# Shaping a nanobody to a peptidylprolyl isomerase

The surface this nanobody covers is built from strands, loops and a little helix, with aromatic side chains set among polar and acidic ones. It belongs to a peptidylprolyl isomerase, possibly a single domain of the full protein.

Target sequence: IGFEEDTIAKNRTGTQPTATSNVTVAYKGYFTNGTTFDQSDSAGISFGLNQVIKGWTEGIPHFKTGGSGILLVPSHLGYGNNAMGPIPGGSALIFDVKLISVN

Starting nanobody: DVQLQESGGGSVQAGGSLTLSCTASGLSVGRRAMGWYRQAPGKERELIATITSGGTTEYKDSVQGRFIITRDNTGDNTKSTVTLQMNRLKPEDTAVYYCNTGGGIFKDGTWGQGTRVTVSS

Here is the predicted structure of the unmutated complex.
Amino acid sequence: IGFEEDTIAKNRTGTQPTATSNVTVAYKGYFTNGTTFDQSDSAGISFGLNQVIKGWTEGIPHFKTGGSGILLVPSHLGYGNNAMGPIPGGSALIFDVKLISVN
Amino acid sequence: DVQLQESGGGSVQAGGSLTLSCTASGLSVGRRAMGWYRQAPGKERELIATITSGGTTEYKDSVQGRFIITRDNTGDNTKSTVTLQMNRLKPEDTAVYYCNTGGGIFKDGTWGQGTRVTVSS
């Protein structure tokens, strides 16, 4: 829904997560002007896909372990009109992601 | 899980200073954006300062120039200390102060219990 078809072009063989899986993902999050609002290290961060913004809950399951790509998250699949930390209300978010593991 | 503990609250006279600390522990907490919020009596909780993993800071106008947020991300990123230096305190700064790991990718952040700051005239 909130994803371009090309965001999943780098599918790889491996385990595919579901919307409730615990995963480890390396990522860089930035705004449309290129300014970074968040970034993991290459080892990534582990979390449940039920704990993250809807764009990630719906988007990450399109990847298999080892896959990488870009998630484009419109504001209604991110934080909507509400500011959250460094992210202004109404922001579209872009993430470079690599699915390291499904835990 | 991420665990947060605020500390450093107390009572001071107007014009004084306090330093608040937020100690976060958990996997990759050093890579998460962090923010300070406060809730004054009878008011809604408000965001007053943020810091990204890359060190970019933002401040609410009411504290700009008086409050300084800093972060110590040394080590393996399983612990993070975020500090709020509060200078030239005013009675209007009286509130319970909270830190939060919201933003980035998480839909809701983890909240601590808060630390009370009282500024007397």

All structures and binding outcomes here are predictions from modelled complexes, not measurements. Residues are numbered sequentially along each chain, without an antibody numbering scheme. Every swap is made in the binder, and each design is compared with the reference, the best design up to that point.

## 1. G104Y

The starting nanobody has no reliable placement on the target, so G104 in its CDR3 has no known partners. What does tyrosine do here?

Predicted binding is essentially unchanged, and the swap is dropped. The placement remains uncertain, so this says little about whether the position suits a ring.

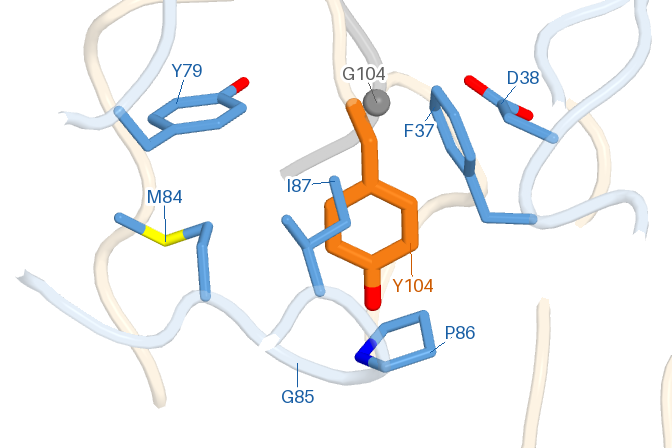
Binder swap G104Y near target F37, D38, M84 and P86, with the old side chain gray, the new one orange and target residues blue. Only one of the repeated predictions is pictured each time, with dashes for its possible hydrogen bonds; the text goes by what most predictions agree on, which may be fewer bonds.

## 2. T56S

Binder T56, in CDR2, likewise has no assignable contacts. How does serine, one methyl group smaller, compare?

Predicted binding is stronger, and T56S enters the reference. The model now settles on a placement, but S56 makes no lasting contact with the target, so contacts do not explain the gain.

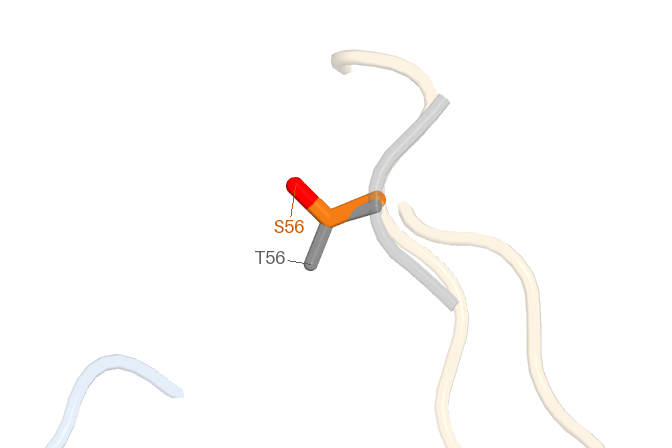
T56S, with the old binder laid onto the new pose and no target residue close enough to draw.

## 3. G102D

Binder G102, in CDR3, grazes target M84. What follows from putting aspartate there?

Predicted affinity decreases, so glycine stays. The binder can no longer be placed reliably. There may be little room for a side chain beside this nonpolar part of the target.

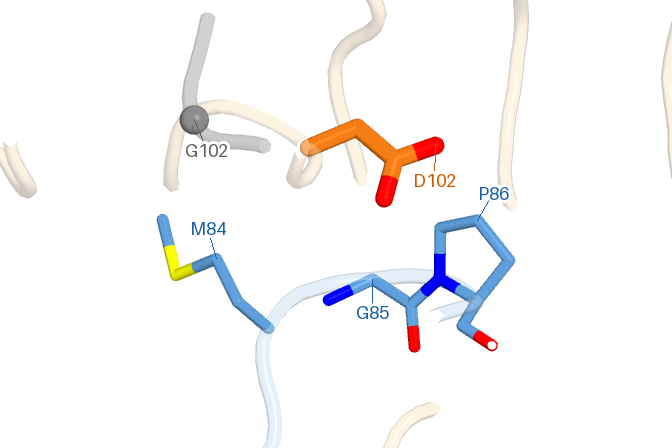
G102D beside target M84, G85 and P86.

## 4. E58N

Binder E58, in CDR2, has no consistent partner on the target. Does exchanging it for neutral asparagine matter?

The modelled interface is about the same, and E58 is retained. Asparagine finds no partner either, which probably explains the indifference in this pose.

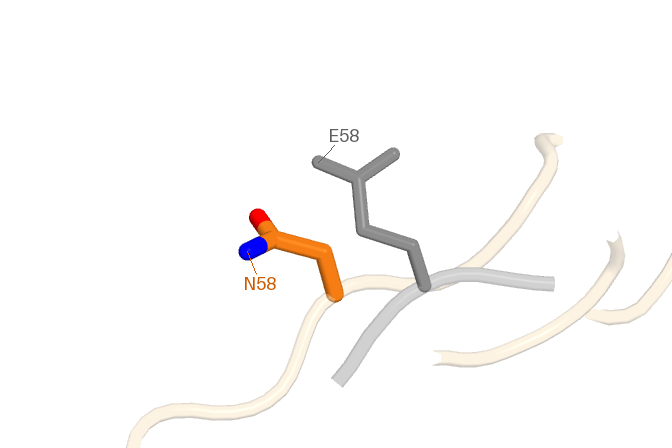
E58N, with no target residue close enough to draw.

## 5. K107H

Binder K107, in CDR3, hydrogen-bonds to the backbone of target N50, pairs backbones with Q51, and lies against Q51, V52 and I53. How does histidine fare?

The swap is computed to be unfavorable and is discarded. The placement becomes uncertain. A short, rigid ring probably cannot copy the way lysine lies along the loop and reaches a backbone oxygen.

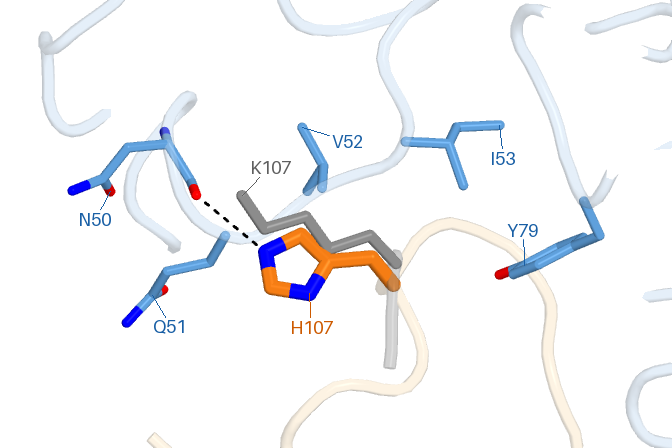
K107H beside target N50, Q51, V52 and I53.

## 6. R32W

Binder R32, in CDR1, only brushes target I45. What happens with tryptophan in its place?

The modelled interface improves, and R32W joins the reference. W32 has no stable target contact, but its neighbors rearrange. Binder S28 trades a hydrogen bond to the target's S46 backbone for one to Q51, and binder V29 settles against S46 and F47. Binder R31 and F106 leave target I45. The benefit seems indirect, perhaps through the shape of CDR1.

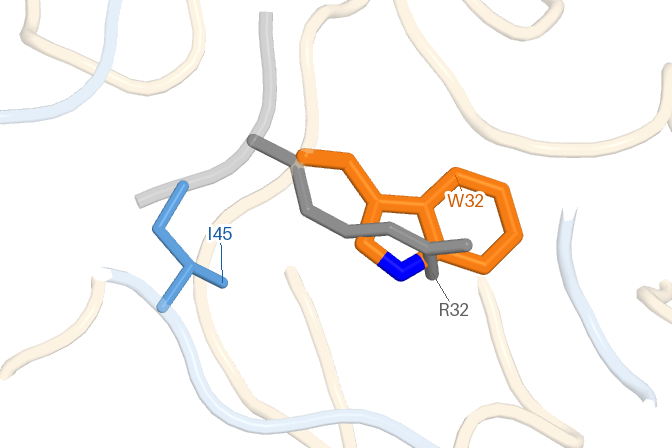
R32W near target I45.

## 7. T101V

Binder T101, in CDR3, lightly touches target M84 and G85. Valine has nearly the same shape but no hydroxyl. What is its effect?

Predicted binding is much weaker, so T101 remains. The model loses its placement. Such light contacts hardly explain this, though the hydroxyl may help support the binder's own loop.

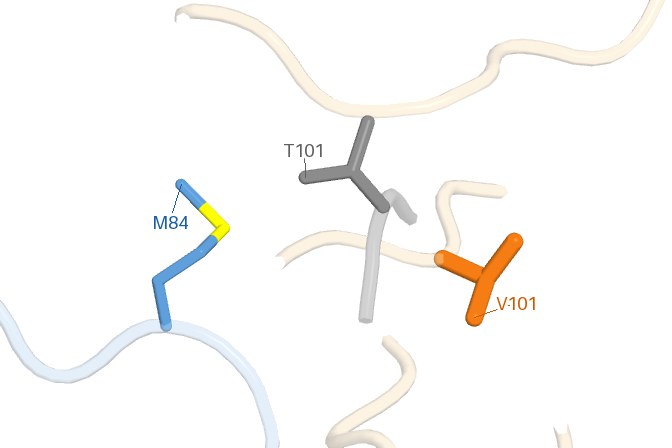
T101V near target M84.

## 8. K107S

Binder K107 bonds to the backbones of target N50 and Q51 and rests against Q51 and V52. What does serine do there?

Predicted affinity decreases, and lysine is kept. S107 preserves the backbone pairing and the V52 contact, and bonds to the Q51 backbone, but no longer reaches N50. Binder S28 and V29 also lose contacts. Together with the histidine result, this suggests that lysine's length matters.

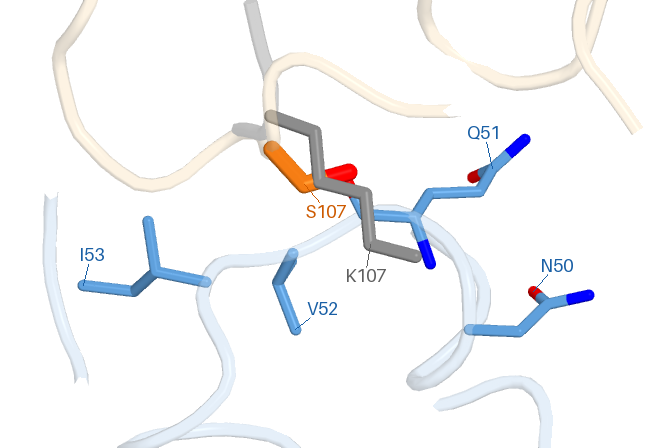
K107S beside target N50, Q51, V52 and I53.

## 9. G102T and I105T

In CDR3, binder G102 skims target M84, G85 and P86. Binder I105 nestles among target Y27, F47, V52, W56 and F95, pairing backbones with I53. What if both become threonine?

The modelled interface deteriorates, and neither swap is kept. T102 presses against G85. T105 keeps the backbone pairing but loses F47 and V52, while binder T52 and F106 lose target D38 and Q51, respectively. A smaller, polar residue probably fills the aromatic pocket less well, although the swaps' effects cannot be separated.

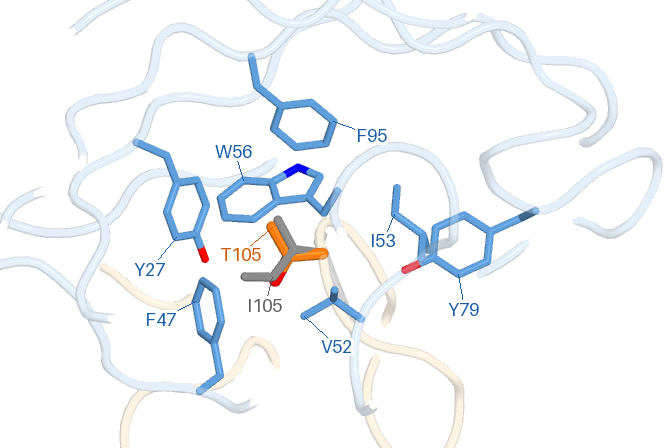
I105T among target Y27, F47, V52, W56 and F95.

## 10. G54Q

Binder G54, in CDR2, forms a backbone hydrogen bond with target Q39. How does glutamine compare?

This design is computed to be strongly unfavorable, so G54 stays. No dependable pose emerges. Glycine may permit a close approach or a backbone turn that glutamine hinders.

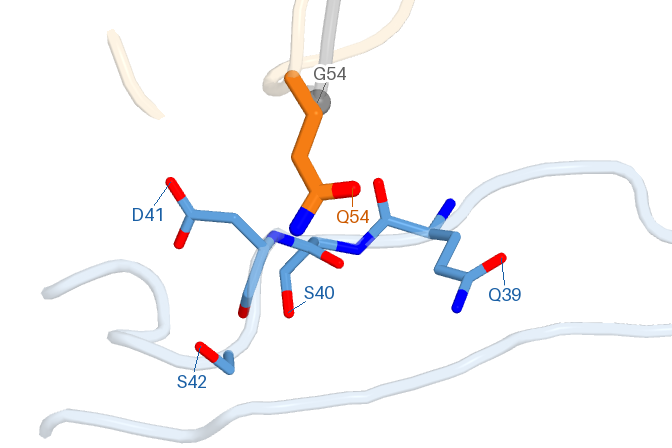
G54Q, laid onto the earlier design's pose, near target Q39, S40 and D41.

## 11. A33L

Binder A33, in CDR1, makes only glancing contact with target D38. What comes of extending it to leucine?

Predicted affinity increases greatly, and A33L is carried forward. L33 lies against target D38 and P86, apparently filling space that alanine leaves open. Binder F106 regains target I45. These gains seem to outweigh losing binder V29's contacts with S46 and F47 and binder S53's hydrogen bond to Y27.

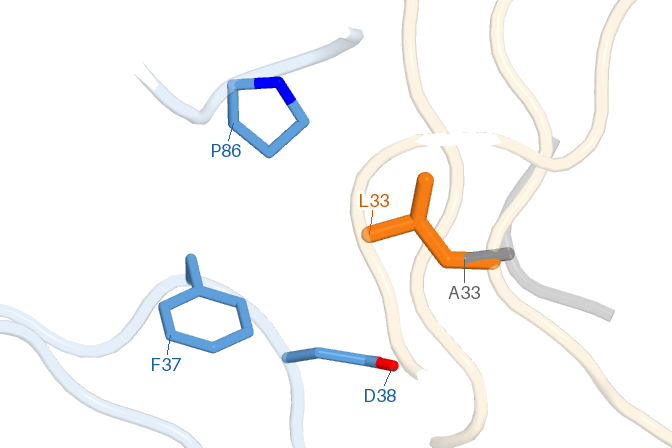
A33L beside target F37, D38 and P86.

## 12. G103P

The backbone of binder G103, in CDR3, hydrogen-bonds to target Y79. What does proline do at this position?

The modelled interface deteriorates sharply, and the swap is rejected. The binder's placement becomes unclear. Proline restricts the backbone and lacks an amide hydrogen, either of which could disrupt this glycine-rich stretch.

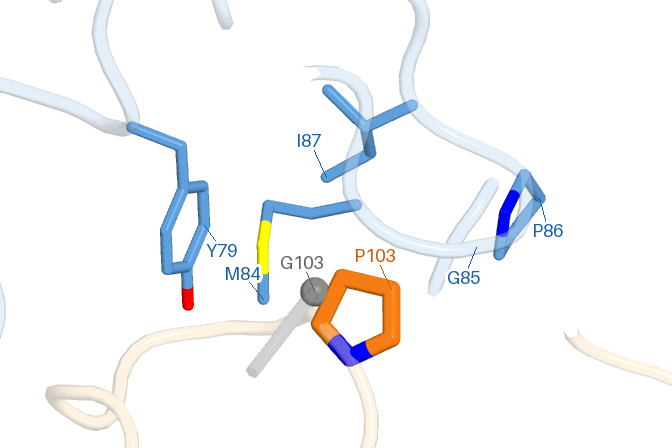
G103P near target Y79, M84, G85 and P86.

## 13. G30Y and G103D

Binder G30, in CDR1, just reaches target I45, while G103 has its backbone bond to target Y79. How do tyrosine and aspartate, respectively, fare together?

Predicted binding is far weaker, and both glycines stay. Y30 finds no regular partner, and D103 keeps the Y79 bond, but the binder moves. Its W32 gains target F37 and D38, and its G104 bonds to D38. Meanwhile binder G26 and S28 lose Q51, and L33 loses D38. Either swap could cause the displacement.

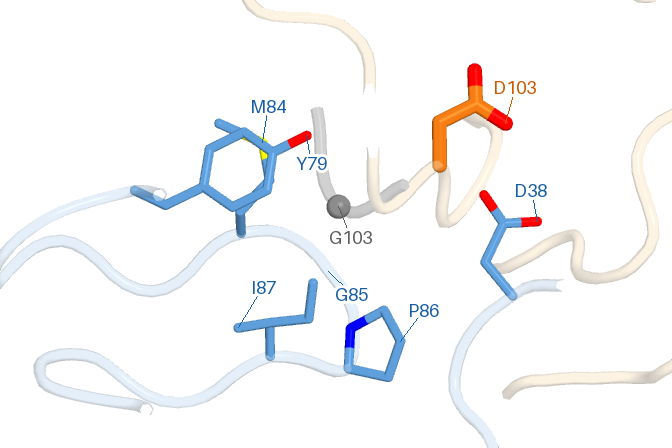
G103D near target D38, Y79, M84 and P86.

## 14. G102V

Binder G102 sits at the fringe of target Y79, M84 and G85. What is the result with nonpolar valine?

Predicted affinity decreases steeply, so the reference stands. V102 contacts target G85 and P86, and binder R31 gains I45, but the G26 and S28 bonds to target Q51 and the L33 contact with D38 disappear. Designs with charged, polar and nonpolar residues here all lose ground, suggesting a need for glycine's size or flexibility.

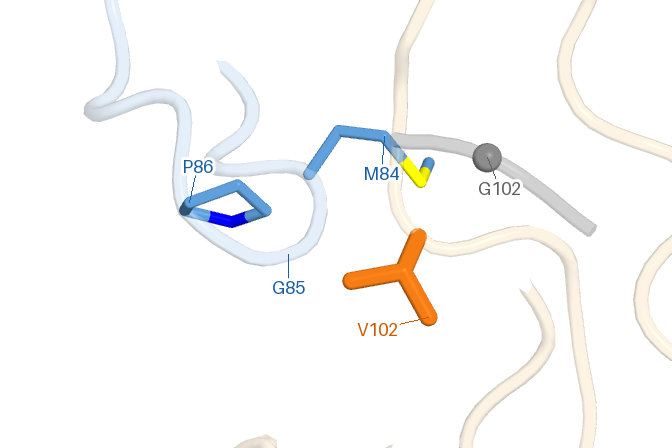
G102V beside target M84, G85 and P86, with the old binder laid onto the new pose.

## 15. L33I

Binder L33 rests against target D38 and P86. Does its isomer isoleucine behave differently?

The swap is computed to be unfavorable, and leucine remains. I33 touches the same residues, and binder R31 and K107 gain target I45 and I53. However, binder G26, L47 and D108 lose target Q51, G85 and M84, respectively. Branching nearer the backbone may alter how the binder seats.

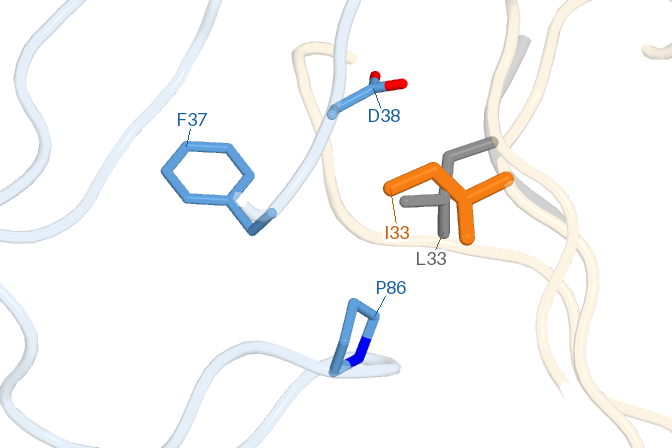
L33I beside target F37, D38 and P86.

## 16. S28R and G104F

Binder S28, in CDR1, hydrogen-bonds to target Q51 through both backbone and side chain. The backbone of binder G104 bonds to target Y79. What do arginine at 28 and phenylalanine at 104 do together?

Predicted binding is stronger, and both swaps enter the reference. The binder adopts a different position. R28 only grazes target I45 and S46, whereas F104 fits against F37, D38, M84, P86 and I87, with a backbone bond to D38. Binder R31 engages target D41 and G44. Binder G26 loses its bond to Q51, Y37 its bond to G85, and L33 its contact with P86.

Burying a ring in this largely nonpolar patch is a plausible source of the gain, but neither swap is tested alone. The earlier, neutral tyrosine at 104 belongs to a binder without a settled pose, so it offers little comparison.

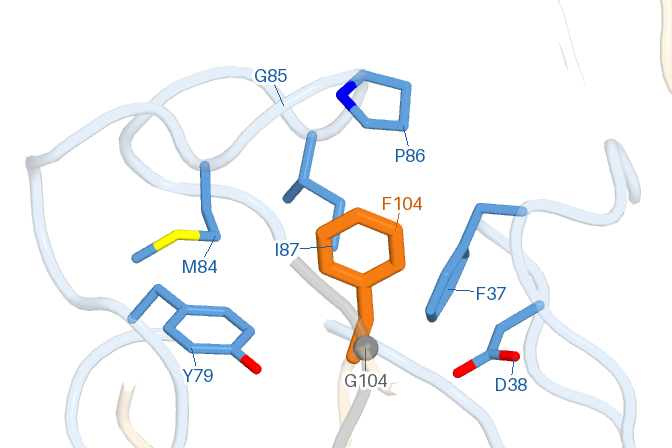
G104F among target F37, D38, M84, P86 and I87.

## 17. L33Q

Binder L33 now lies against target D38 and Q39 and pairs backbones with Q39. How does glutamine suit these polar neighbors?

Predicted binding is much weaker, so L33 is retained. The model cannot place the variant with confidence. Leucine probably covers the carbon portions of those residues, where burying an amide could be costly. Alanine and isoleucine suggest that size and shape count too.

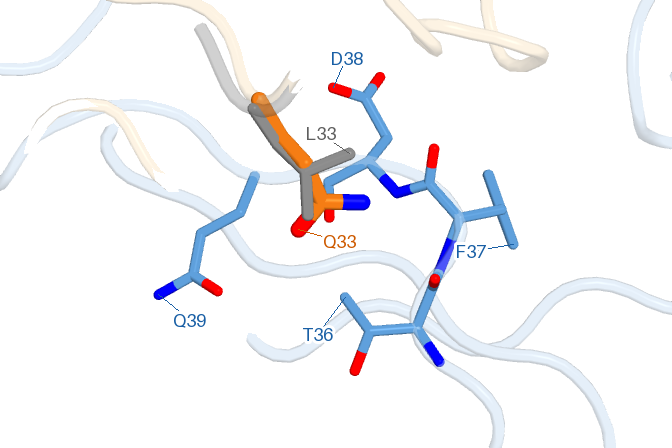
L33Q, laid onto the earlier design's pose, near target F37, D38 and Q39.

## 18. R31L

Binder R31, in CDR1, makes a salt bridge and a backbone pairing with target D41, bonds to the G44 backbone, and leans on D41 and I45. What happens with leucine?

The modelled interface deteriorates markedly, and arginine stays. No reliable pose remains. Leucine could still touch I45, but it offers neither the charge nor the side-chain hydrogen bonds that probably anchor this loop.

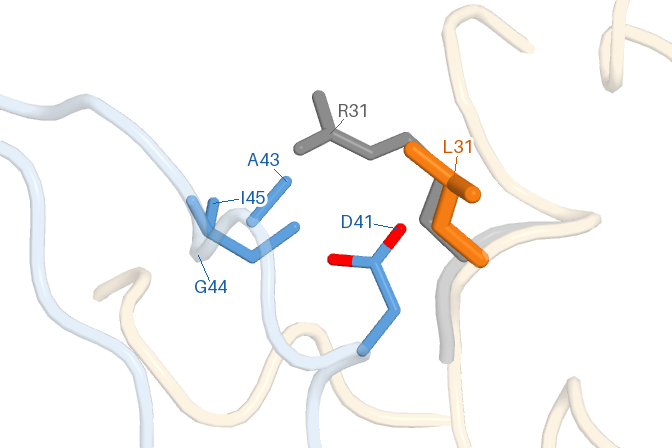
R31L, laid onto the earlier design's pose, near target D41, G44 and I45.

## 19. E58K

Binder E58 now hydrogen-bonds to the backbone and side chain of target T36. What is the effect of lysine?

The swap is computed to be highly unfavorable and is dropped. The placement again becomes uncertain. Lysine cannot accept hydrogen bonds as glutamate does. The earlier tolerance of asparagine fits this reading, since position 58 had no steady partner in that pose.

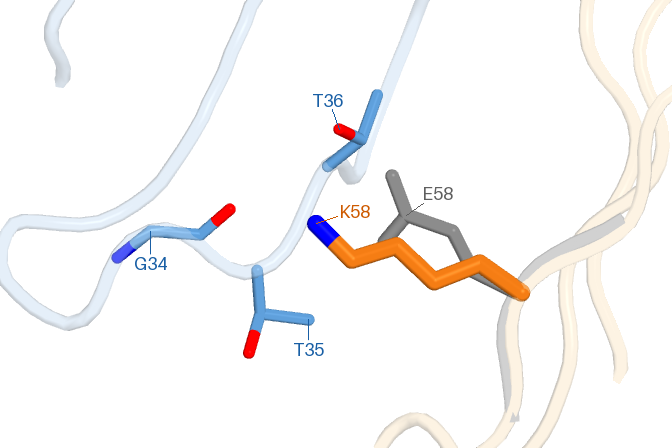
E58K, laid onto the earlier design's pose, near target G34, T35 and T36.

## What this target wants from a binder

The best design is design 16, which carries S28R, R32W, A33L, T56S and G104F. Its predicted binding is far stronger than the starting nanobody's, and its interface is modelled with confidence.

Final nanobody: DVQLQESGGGSVQAGGSLTLSCTASGLRVGRWLMGWYRQAPGKERELIATITSGGSTEYKDSVQGRFIITRDNTGDNTKSTVTLQMNRLKPEDTAVYYCNTGGFIFKDGTWGQGTRVTVSS

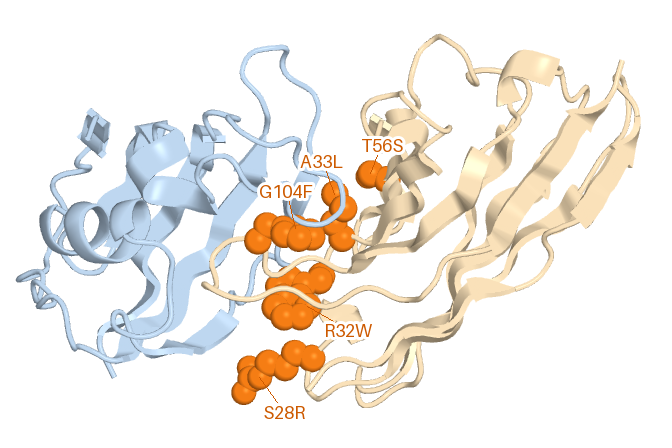
The final complex, with the target pale blue, the binder pale orange and side chains that differ from the start as orange spheres.

The predictions favor a hydrophobic CDR3 core. Binder I105 fills the pocket of target Y27, F47, V52, W56 and F95. Binder F104 covers the patch around F37, M84, P86 and I87, and F106 lies against F47, Q51 and V52. The binder's framework residues Y37, R45 and L47 add contacts around target P86, though no swap tests them.

Around that core, the models prefer specific polar partners: binder R31 for target D41 and G44, E58 for T36, and the long K107 for the N50–V52 loop. In CDR1, leucine is the best residue tried at 33, against target D38 and Q39, and W32 ends up bonded to target Y27 and touching I45.

The predictions argue against replacing the binder's glycines at 54, 102 and 103, removing the T101 hydroxyl, or giving up the charged anchors, and probably against a small polar residue at 105. They also caution against judging a swap by its own contacts alone, since a residue can gain partners while the rest of the binder loses its fit.